# Mutating a minibinder against a Desulfovibrio DUF177 domain-containing protein

The starting design was a 68-residue minibinder that rested its first two helices and their connecting loop against a DUF177 domain-containing protein from Desulfovibrio. All structures and outcomes described here were computed, and none was measured experimentally.

Target sequence: MQNYRISLNDLPPEGREFHLDDQAIWQNSIKEFGMDCRVTKPLSASIYVLPTEGGWLVRGTLTGEVALPCSRCAEDAPAVVNSRFEDFEEQPESDELDSPGVHTPAMPEEDTASRLVFVNNAPMLDLAAICWEELMLALPVTPLCNTTCKGLCPNCGTNLNEGLCACEHEEVDPRMAVLRGLTLHKN

Starting binder sequence: QRRSSAFADRWIDKLEEMLSAPPGANERAFRSRLRYFLPAYEASRDRRPANPEEVAEVEELIEEVRAR

A model of the two together, with the target as the first chain:
Amino acid sequence: MQNYRISLNDLPPEGREFHLDDQAIWQNSIKEFGMDCRVTKPLSASIYVLPTEGGWLVRGTLTGEVALPCSRCAEDAPAVVNSRFEDFEEQPESDELDSPGVHTPAMPEEDTASRLVFVNNAPMLDLAAICWEELMLALPVTPLCNTTCKGLCPNCGTNLNEGLCACEHEEVDPRMAVLRGLTLHKN
Amino acid sequence: QRRSSAFADRWIDKLEEMLSAPPGANERAFRSRLRYFLPAYEASRDRRPANPEEVAEVEELIEEVRAR
Repeated sequence: MQNYRISLNDLPPEGREFHLDDQAIWQNSIKEFGMDCRVTKPLSASIYVLPTEGGWLVRGTLTGEVALPCSRCAEDAPAVVNSRFEDFEEQPESDELDSPGVHTPAMPEEDTASRLVFVNNAPMLDLAAICWEELMLALPVTPLCNTTCKGLCPNCGTNLNEGLCACEHEEVDPRMAVLRGLTLHKN
Repeated sequence: QRRSSAFADRWIDKLEEMLSAPPGANERAFRSRLRYFLPAYEASRDRRPANPEEVAEVEELIEEVRAR
């Protein structure tokens, strides 16, 4: 995180582009949060920060590929990362008294703060935090190893993509099973 | 109120997608993603003032996801 904080007050008026392809940016966070995520093609971000009236325009792209656990079975699911983002960071002093008498949330940094940081009252932008955030938004919600993934047998855990389950399992809804027992009872 | 608050829209879309997913056979993978997904949201929220209605909507969806 330390290498990727930038001073927003030090930006030239035409803005500046930052290229982030140091894999430690993502690997450190993957390790810290215990993510079950493996980078399979190097992640790379390009972030452009432009001073504007009232704040800063932040625009960028994130590319690469990761492997995630399949949502239905135990295999890896590939996830291609190819996202584009644009956001606005508001100027921090725009309305300090309009916070309803509330003191600013001054030190939210006790845990790897993925947040804007103030150093000597100067706003710093954490580009690594942006990279992390954009990776999370880019990842698929339900990655599948295969679009026709059959998942695991709920009874024995067999990977149904690789063969038939030895269990005789039908879709058992406990409420449905009770009802069927009442009507299909034999002795 | 205006669509310039793309922050809330991206997170709402993601959370609604999670809620619309069928009950996953690999629930551990789903829970693992929540462990890092939620801090990313909180960091994004804290970097910019957000419409209270949008924040409430997002956090309501988060609670629904957690209840799954």

On binder helix 1, R10 formed a salt bridge with target E134, W11 lay against L137, K14 hydrogen-bonded to the backbone of L137 and L139, and E17 and M18 covered V141. The binder loop met target S71 and R72 through N26. On helix 2, R33 hydrogen-bonded to target S71 and the V141 backbone, while Y36 and A40 lay against M136. Farther along, binder R47 paired with target E89 and E133, and binder R48 with target D87.

Each trial mutated the best binder so far, called the reference, and was compared with it.

## Trial 1: E17→G + F37→M + R47→Q

These mutations were predicted to be very harmful, and the variant could not be placed reliably on the target. E17 had covered target V141, F37 had grazed M136, and R47 had paired with E89 and E133. Glycine tends to destabilize helices and glutamine carries no charge, so either may have contributed.

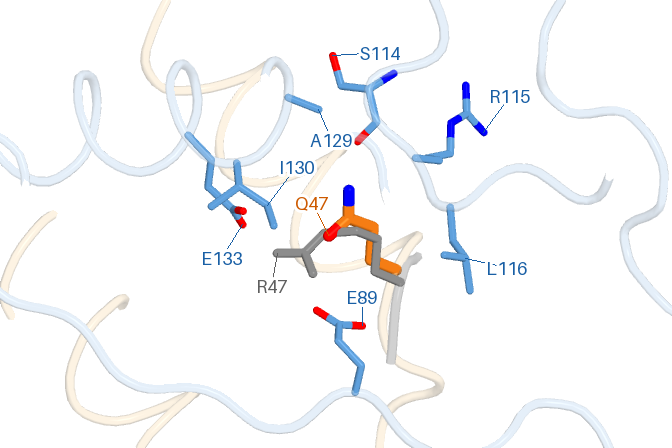
R47→Q overlaid on the reference pose near target E89, R115 and E133, with the old side chain gray, the new one orange and target residues blue. Dashes in these pictures mark polar contacts in a single prediction; the text goes by what most predictions agree on, which may be fewer bonds.

## Trial 2: A29→G + F37→Y + R47→K

This set was predicted to be harmful and also left the pose uncertain. Glycine removed the methyl group that had touched target P69, and tyrosine added a hydroxyl at a position near M136. Lysine retained the positive charge at binder position 47, which was evidently not enough to preserve the interface in this combination.

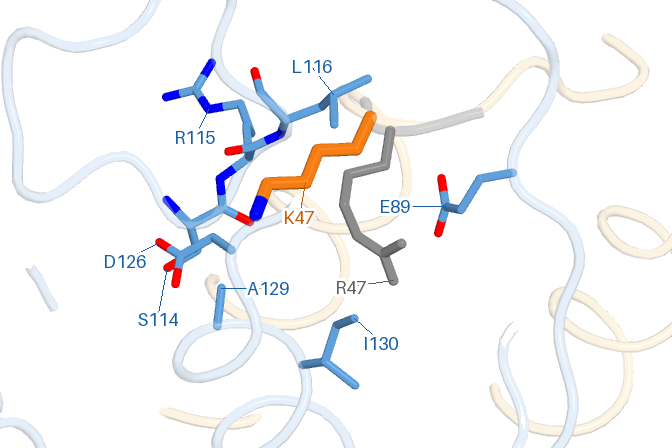
R47→K overlaid on the reference pose near target E89, R115 and D126.

## Trial 3: E17→D + S32→F + R47→H

The variant's mutations were predicted to be strongly harmful, with no dependable pose. Aspartate shortened the side chain facing target V141, phenylalanine added bulk near target D36, and histidine lacked the reach and steady charge of arginine. Their separate effects could not be distinguished.

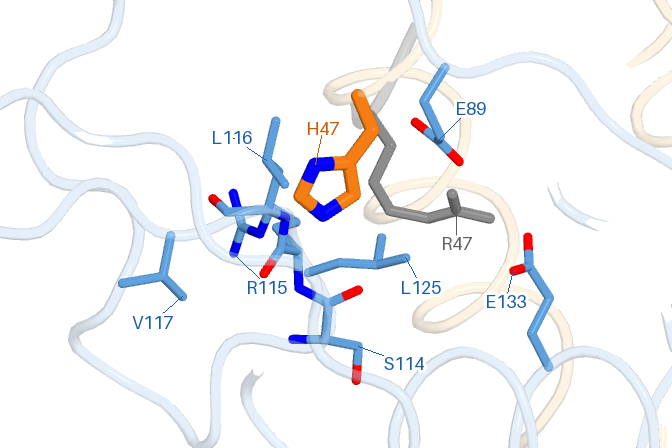
R47→H overlaid on the reference pose near target E89, R115 and E133.

## Trial 4: A25→I + N26→D + R47→E

Together these were predicted to be very harmful, and no trustworthy pose emerged. A25 had only brushed target S71, whereas N26 had hydrogen-bonded to the backbone of C70 and C73. Aspartate lacks the donor group of asparagine, and glutamate at position 47 may have been repelled by target E89 and E133. The starting design remained the reference.

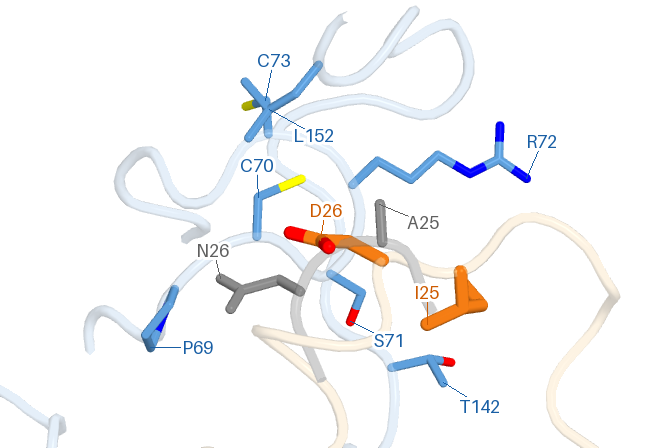
N26→D and A25→I beside target C70, S71, R72 and C73.

## Trial 5: M18→F + S44→F + D46→R

This combination was predicted to be helpful and became the reference. F18 lay on target V141 as methionine had, offering a broader nonpolar face. F44 gave up the serine's hydrogen bond to E133 and only skimmed that residue, while position 46 made no lasting contact before or after. Binder R35 gained a hydrogen bond to the backbone of target F33, and binder K14 stopped touching V141. These modest changes did not clearly explain the gain.

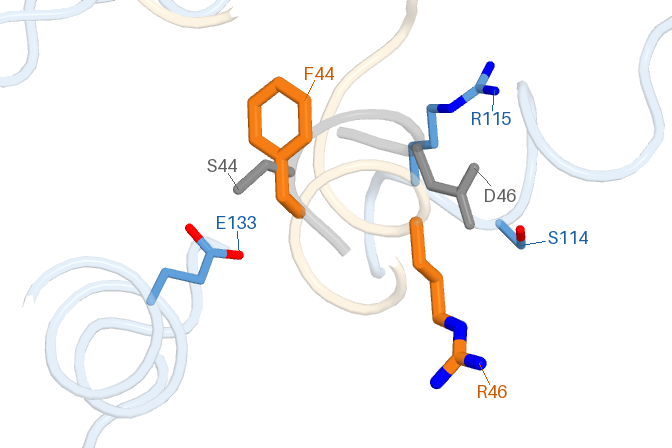
S44→F and D46→R with target S114, R115 and E133.

## Trial 6: A29→L + Y36→M + R47→Q

The effect was predicted to be severely harmful. The pose moved, and L29 reached target P143 as well as P69. Binder M36 kept the tyrosine's contacts with target M35 and M136 but lost target F33. Q47 gave up the salt bridges to E89 and E133 for glancing contact with A113 through L116, and binder R33 lost its hydrogen bonds to P69 and S71. Loosening along helix 2 may have outweighed the new contacts.

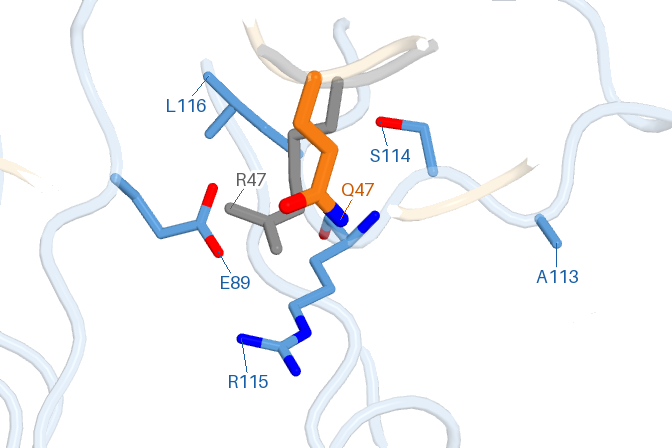
R47→Q near target E89, S114 and R115, with the old binder overlaid on the new pose.

## Trial 7: F7→L + N26→T + R33→H

These substitutions were predicted to be harmful. In a shifted pose, L7 touched target R115, whereas F7 had lain on D87. T26 stayed against S71 without the asparagine's hydrogen bonds to the C70 and S71 backbone. H33 still touched V141 but made none of the arginine's hydrogen bonds. Weakening the loop and the adjacent helix at once may have been the cost.

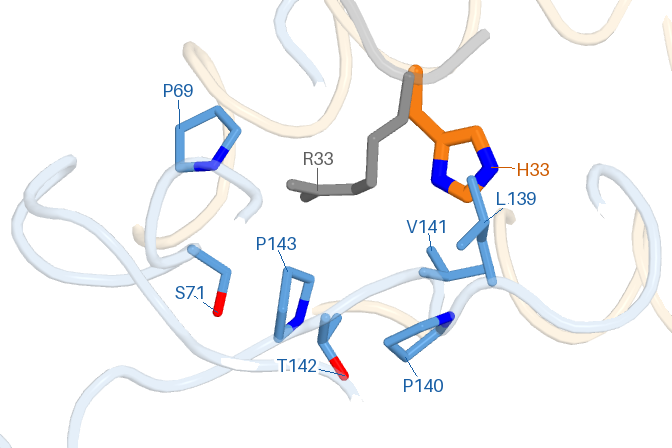
R33→H with target P69, S71, V141 and P143.

## Trial 8: R2→Y + R3→E + A43→V

Harmful was again the predicted verdict. R2 had grazed target F88, and neither Y2 nor E3 held a contact. V43 reached target W132, whereas alanine had been near E133, but the binder moved and its Y36 and P39 left target F33. Valine branches close to the backbone and suits helices poorly, which may have disturbed this stretch.

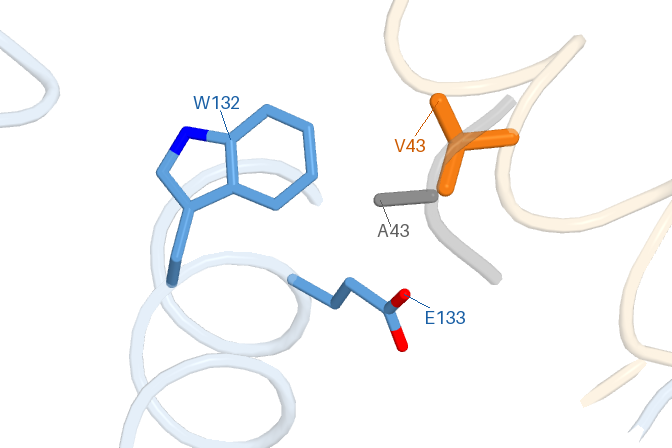
A43→V beside target W132 and E133.

## Trial 9: R10→N + R47→P + P52→K

This trio was predicted to be highly harmful, leaving the binding mode unresolved. Asparagine could not reproduce the salt bridge from R10 to target E134. Proline removed the charge facing E89 and E133 and probably distorted the end of helix 2. P52, on helix 3, had made no persistent contact.

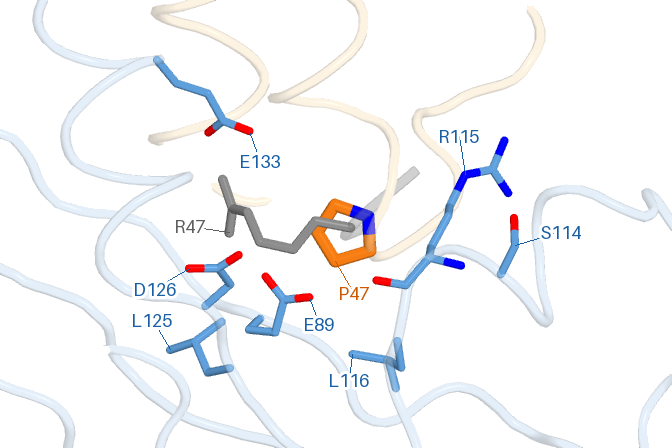
R47→P overlaid on the reference pose near target E89, R115 and E133.

## Trial 10: A29→V + P39→M

The pair was predicted to be harmless but offered no gain, and was not kept. V29 added target A74 to the existing P69 contact, and M39 lay on target F33 as proline had. Binder N26 lost its hydrogen bond to C70, and binder R33 its bond to S71, so gains and losses may have cancelled.

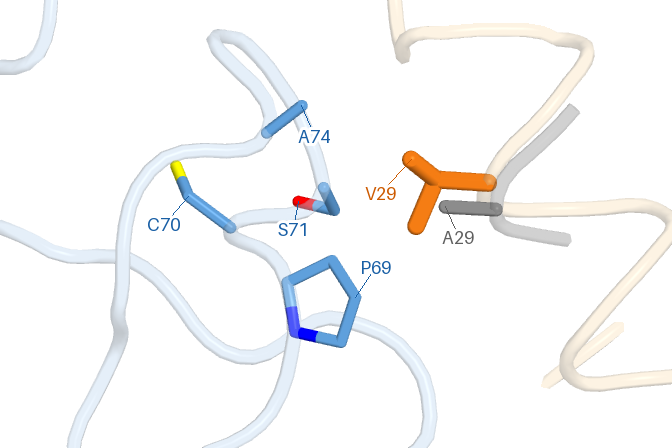
A29→V with target P69, S71 and A74.

## Trial 11: N26→K + A43→V

These mutations were predicted to be very harmful. The pose changed, and neither K26 nor V43 stayed in contact with the target. The hydrogen bonds from position 26 to C70 and S71 disappeared, as did those from binder R33 to P69, S71 and V141. A long, positive lysine may have fitted poorly near target R72, although valine could share responsibility.

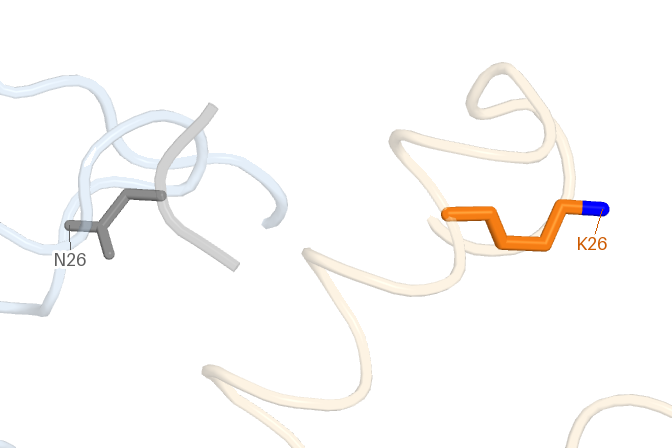
N26→K, with the old binder overlaid on the new pose and no target residue near enough to draw.

## Trial 12: K14→N + F44→L + R45→F

The changes were predicted to be strongly harmful, and the binder found no reliable position. K14 had hydrogen-bonded to the backbone of target L137 and L139, which asparagine was probably too short to reach. F44 had only skimmed E133 and R45 had no stable contact, making K14→N a plausible but unproven cause.

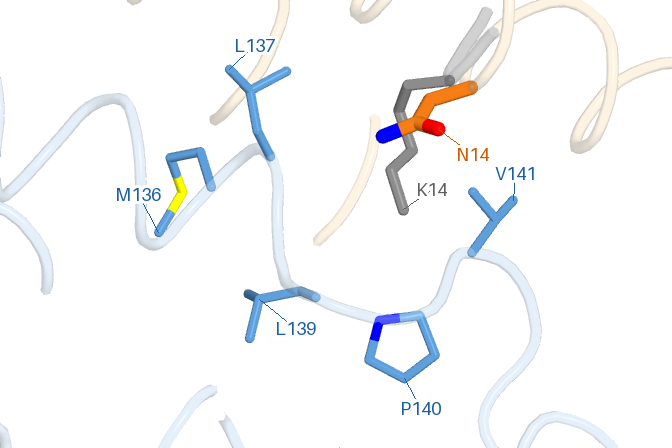
K14→N with target L137, L139 and V141.

## Trial 13: W11→I + R33→F + P39→M

This set was predicted to be harmful, and the pose shifted. W11 had covered target E133 and L137, but the smaller I11 scarcely reached L137. Binder F33 traded the arginine's hydrogen bonds for nonpolar contacts with target M35, L139 and V141. Binder M39 only grazed target F33, and binder N26 came away from S71. The new packing apparently did not offset these losses.

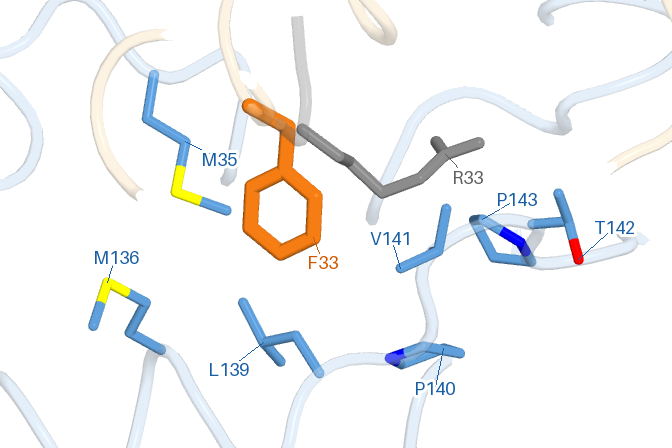
R33→F with target M35, L139 and V141.

## Trial 14: A25→L + A29→L + A43→H

The mutations were predicted to be helpful and were carried forward. Whereas A25 had brushed target S71 and R72, L25 rested on both and on T142. L29 covered A74 as well as P69, and H43 reached W132. As the pose adjusted, binder W11 gained a hydrogen bond to E133 and binder F37 settled onto M136, although N26 lost its bond to C70. The larger side chains probably filled space that alanine had left open. A29→L had also appeared in trial 6, so its companions evidently mattered.

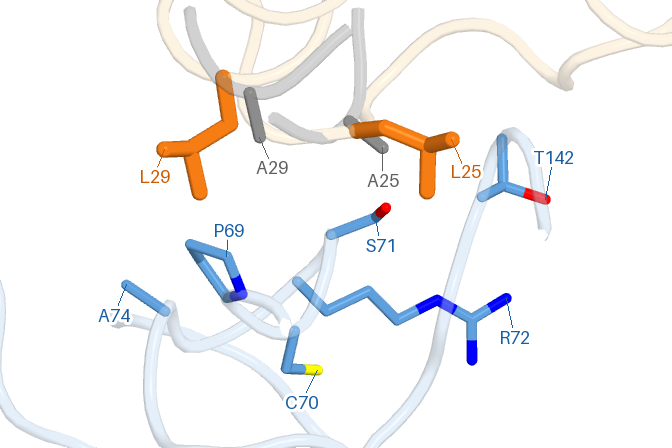
A25→L and A29→L against target P69, S71, R72, A74 and T142.

## Trial 15: G24→D + R47→Q

This pair was predicted to be helpful and gave a new reference. G24 had made no regular contact, whereas D24 formed a salt bridge with target R72. R47 had already lost its salt bridges in the reference and lay against target R115. Q47 kept the backbone hydrogen bond to R115 and extended both bonding and packing to S114. Binder L29 moved from P69 to S71, and binder H43 left W132.

The new charge pair and the removal of a positive charge beside R115 could both have helped. This altered setting may explain the contrast with trials 1 and 6, where R47→Q had broken salt bridges.

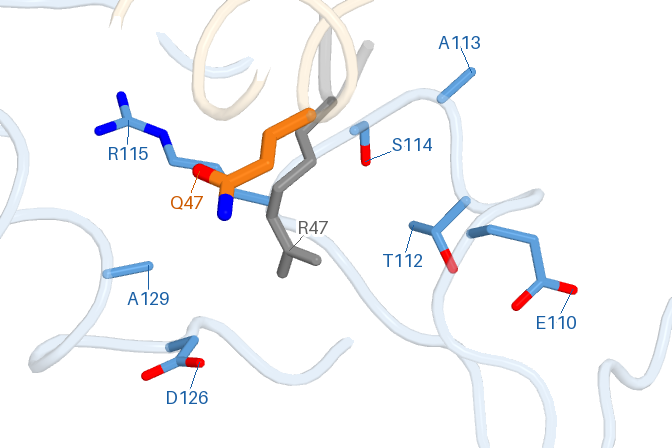
R47→Q with target A113, S114 and R115.

## Trial 16: D9→R + D13→E + R33→A

These mutations were predicted to be harmless, without improving on the reference, and were not retained. Positions 9 and 13 had no sustained target contact before or after. A33 lost the arginine's hydrogen bonds to target P69, S71 and V141 and its packing on P143, keeping only a slight touch on V141. The contacts did not explain this tolerance, though the strengthened loop may have made R33 dispensable.

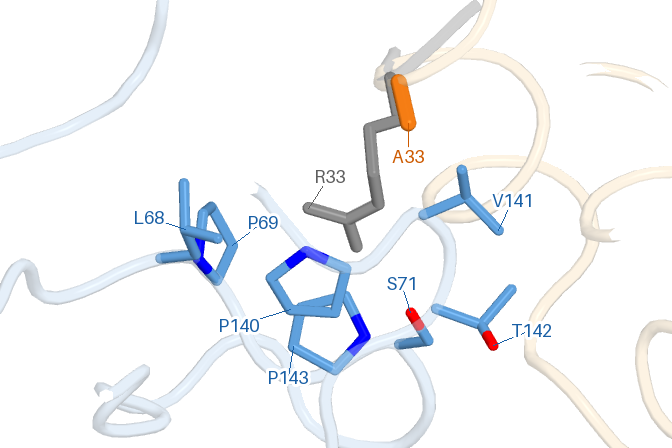
R33→A with target P69, S71, V141 and P143.

## The resulting design and the target's preferences

The best design came from trial 15 and carried M18→F + G24→D + A25→L + A29→L + A43→H + S44→F + D46→R + R47→Q. It was predicted to be far better than the start, with a confidently modelled interface.

Final binder sequence: QRRSSAFADRWIDKLEEFLSAPPDLNERLFRSRLRYFLPAYEHFRRQRPANPEEVAEVEELIEEVRAR

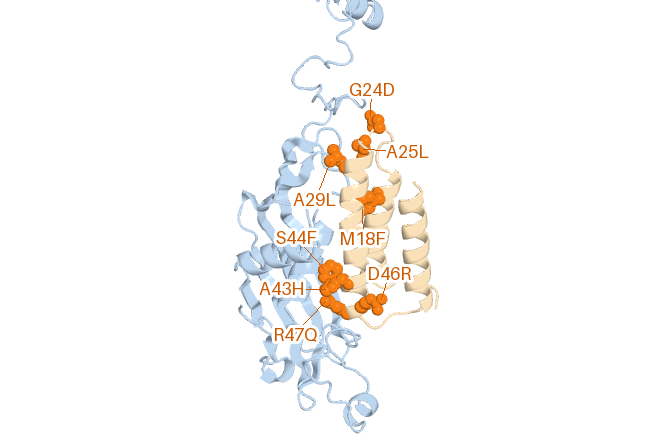
The whole final complex, with the target pale blue, the binder pale orange and side chains that differ from the start as orange spheres.

The predictions favored broad nonpolar coverage bordered by polar contacts, although no mutation was tested alone. On binder helix 1, W11 and F18 supplied aromatic surfaces for target M136, L137 and V141. Long, positive R10 and K14 reached target E134 and the backbone of L137 and L139. Around target S71, R72 and A74, the favored binder residues were an acid at position 24, leucines at 25 and 29, and asparagine at 26.

On binder helix 2, Y36, F37, A40, H43 and F44 together covered the hydrophobic patch of target F33, M35, W132 and M136, and the following R48 paired with D87 and E133. Glutamine suited binder position 47 once it lay against target R115. Binder R33 was well connected but replaceable by alanine in the final setting.

The predictions disfavored sets that replaced binder N26, shortened R10, W11, K14 or Y36, put valine at position 43, or introduced glycine or proline into the contacting helices. They also argued against changing R47 while it still paired with target E89 and E133.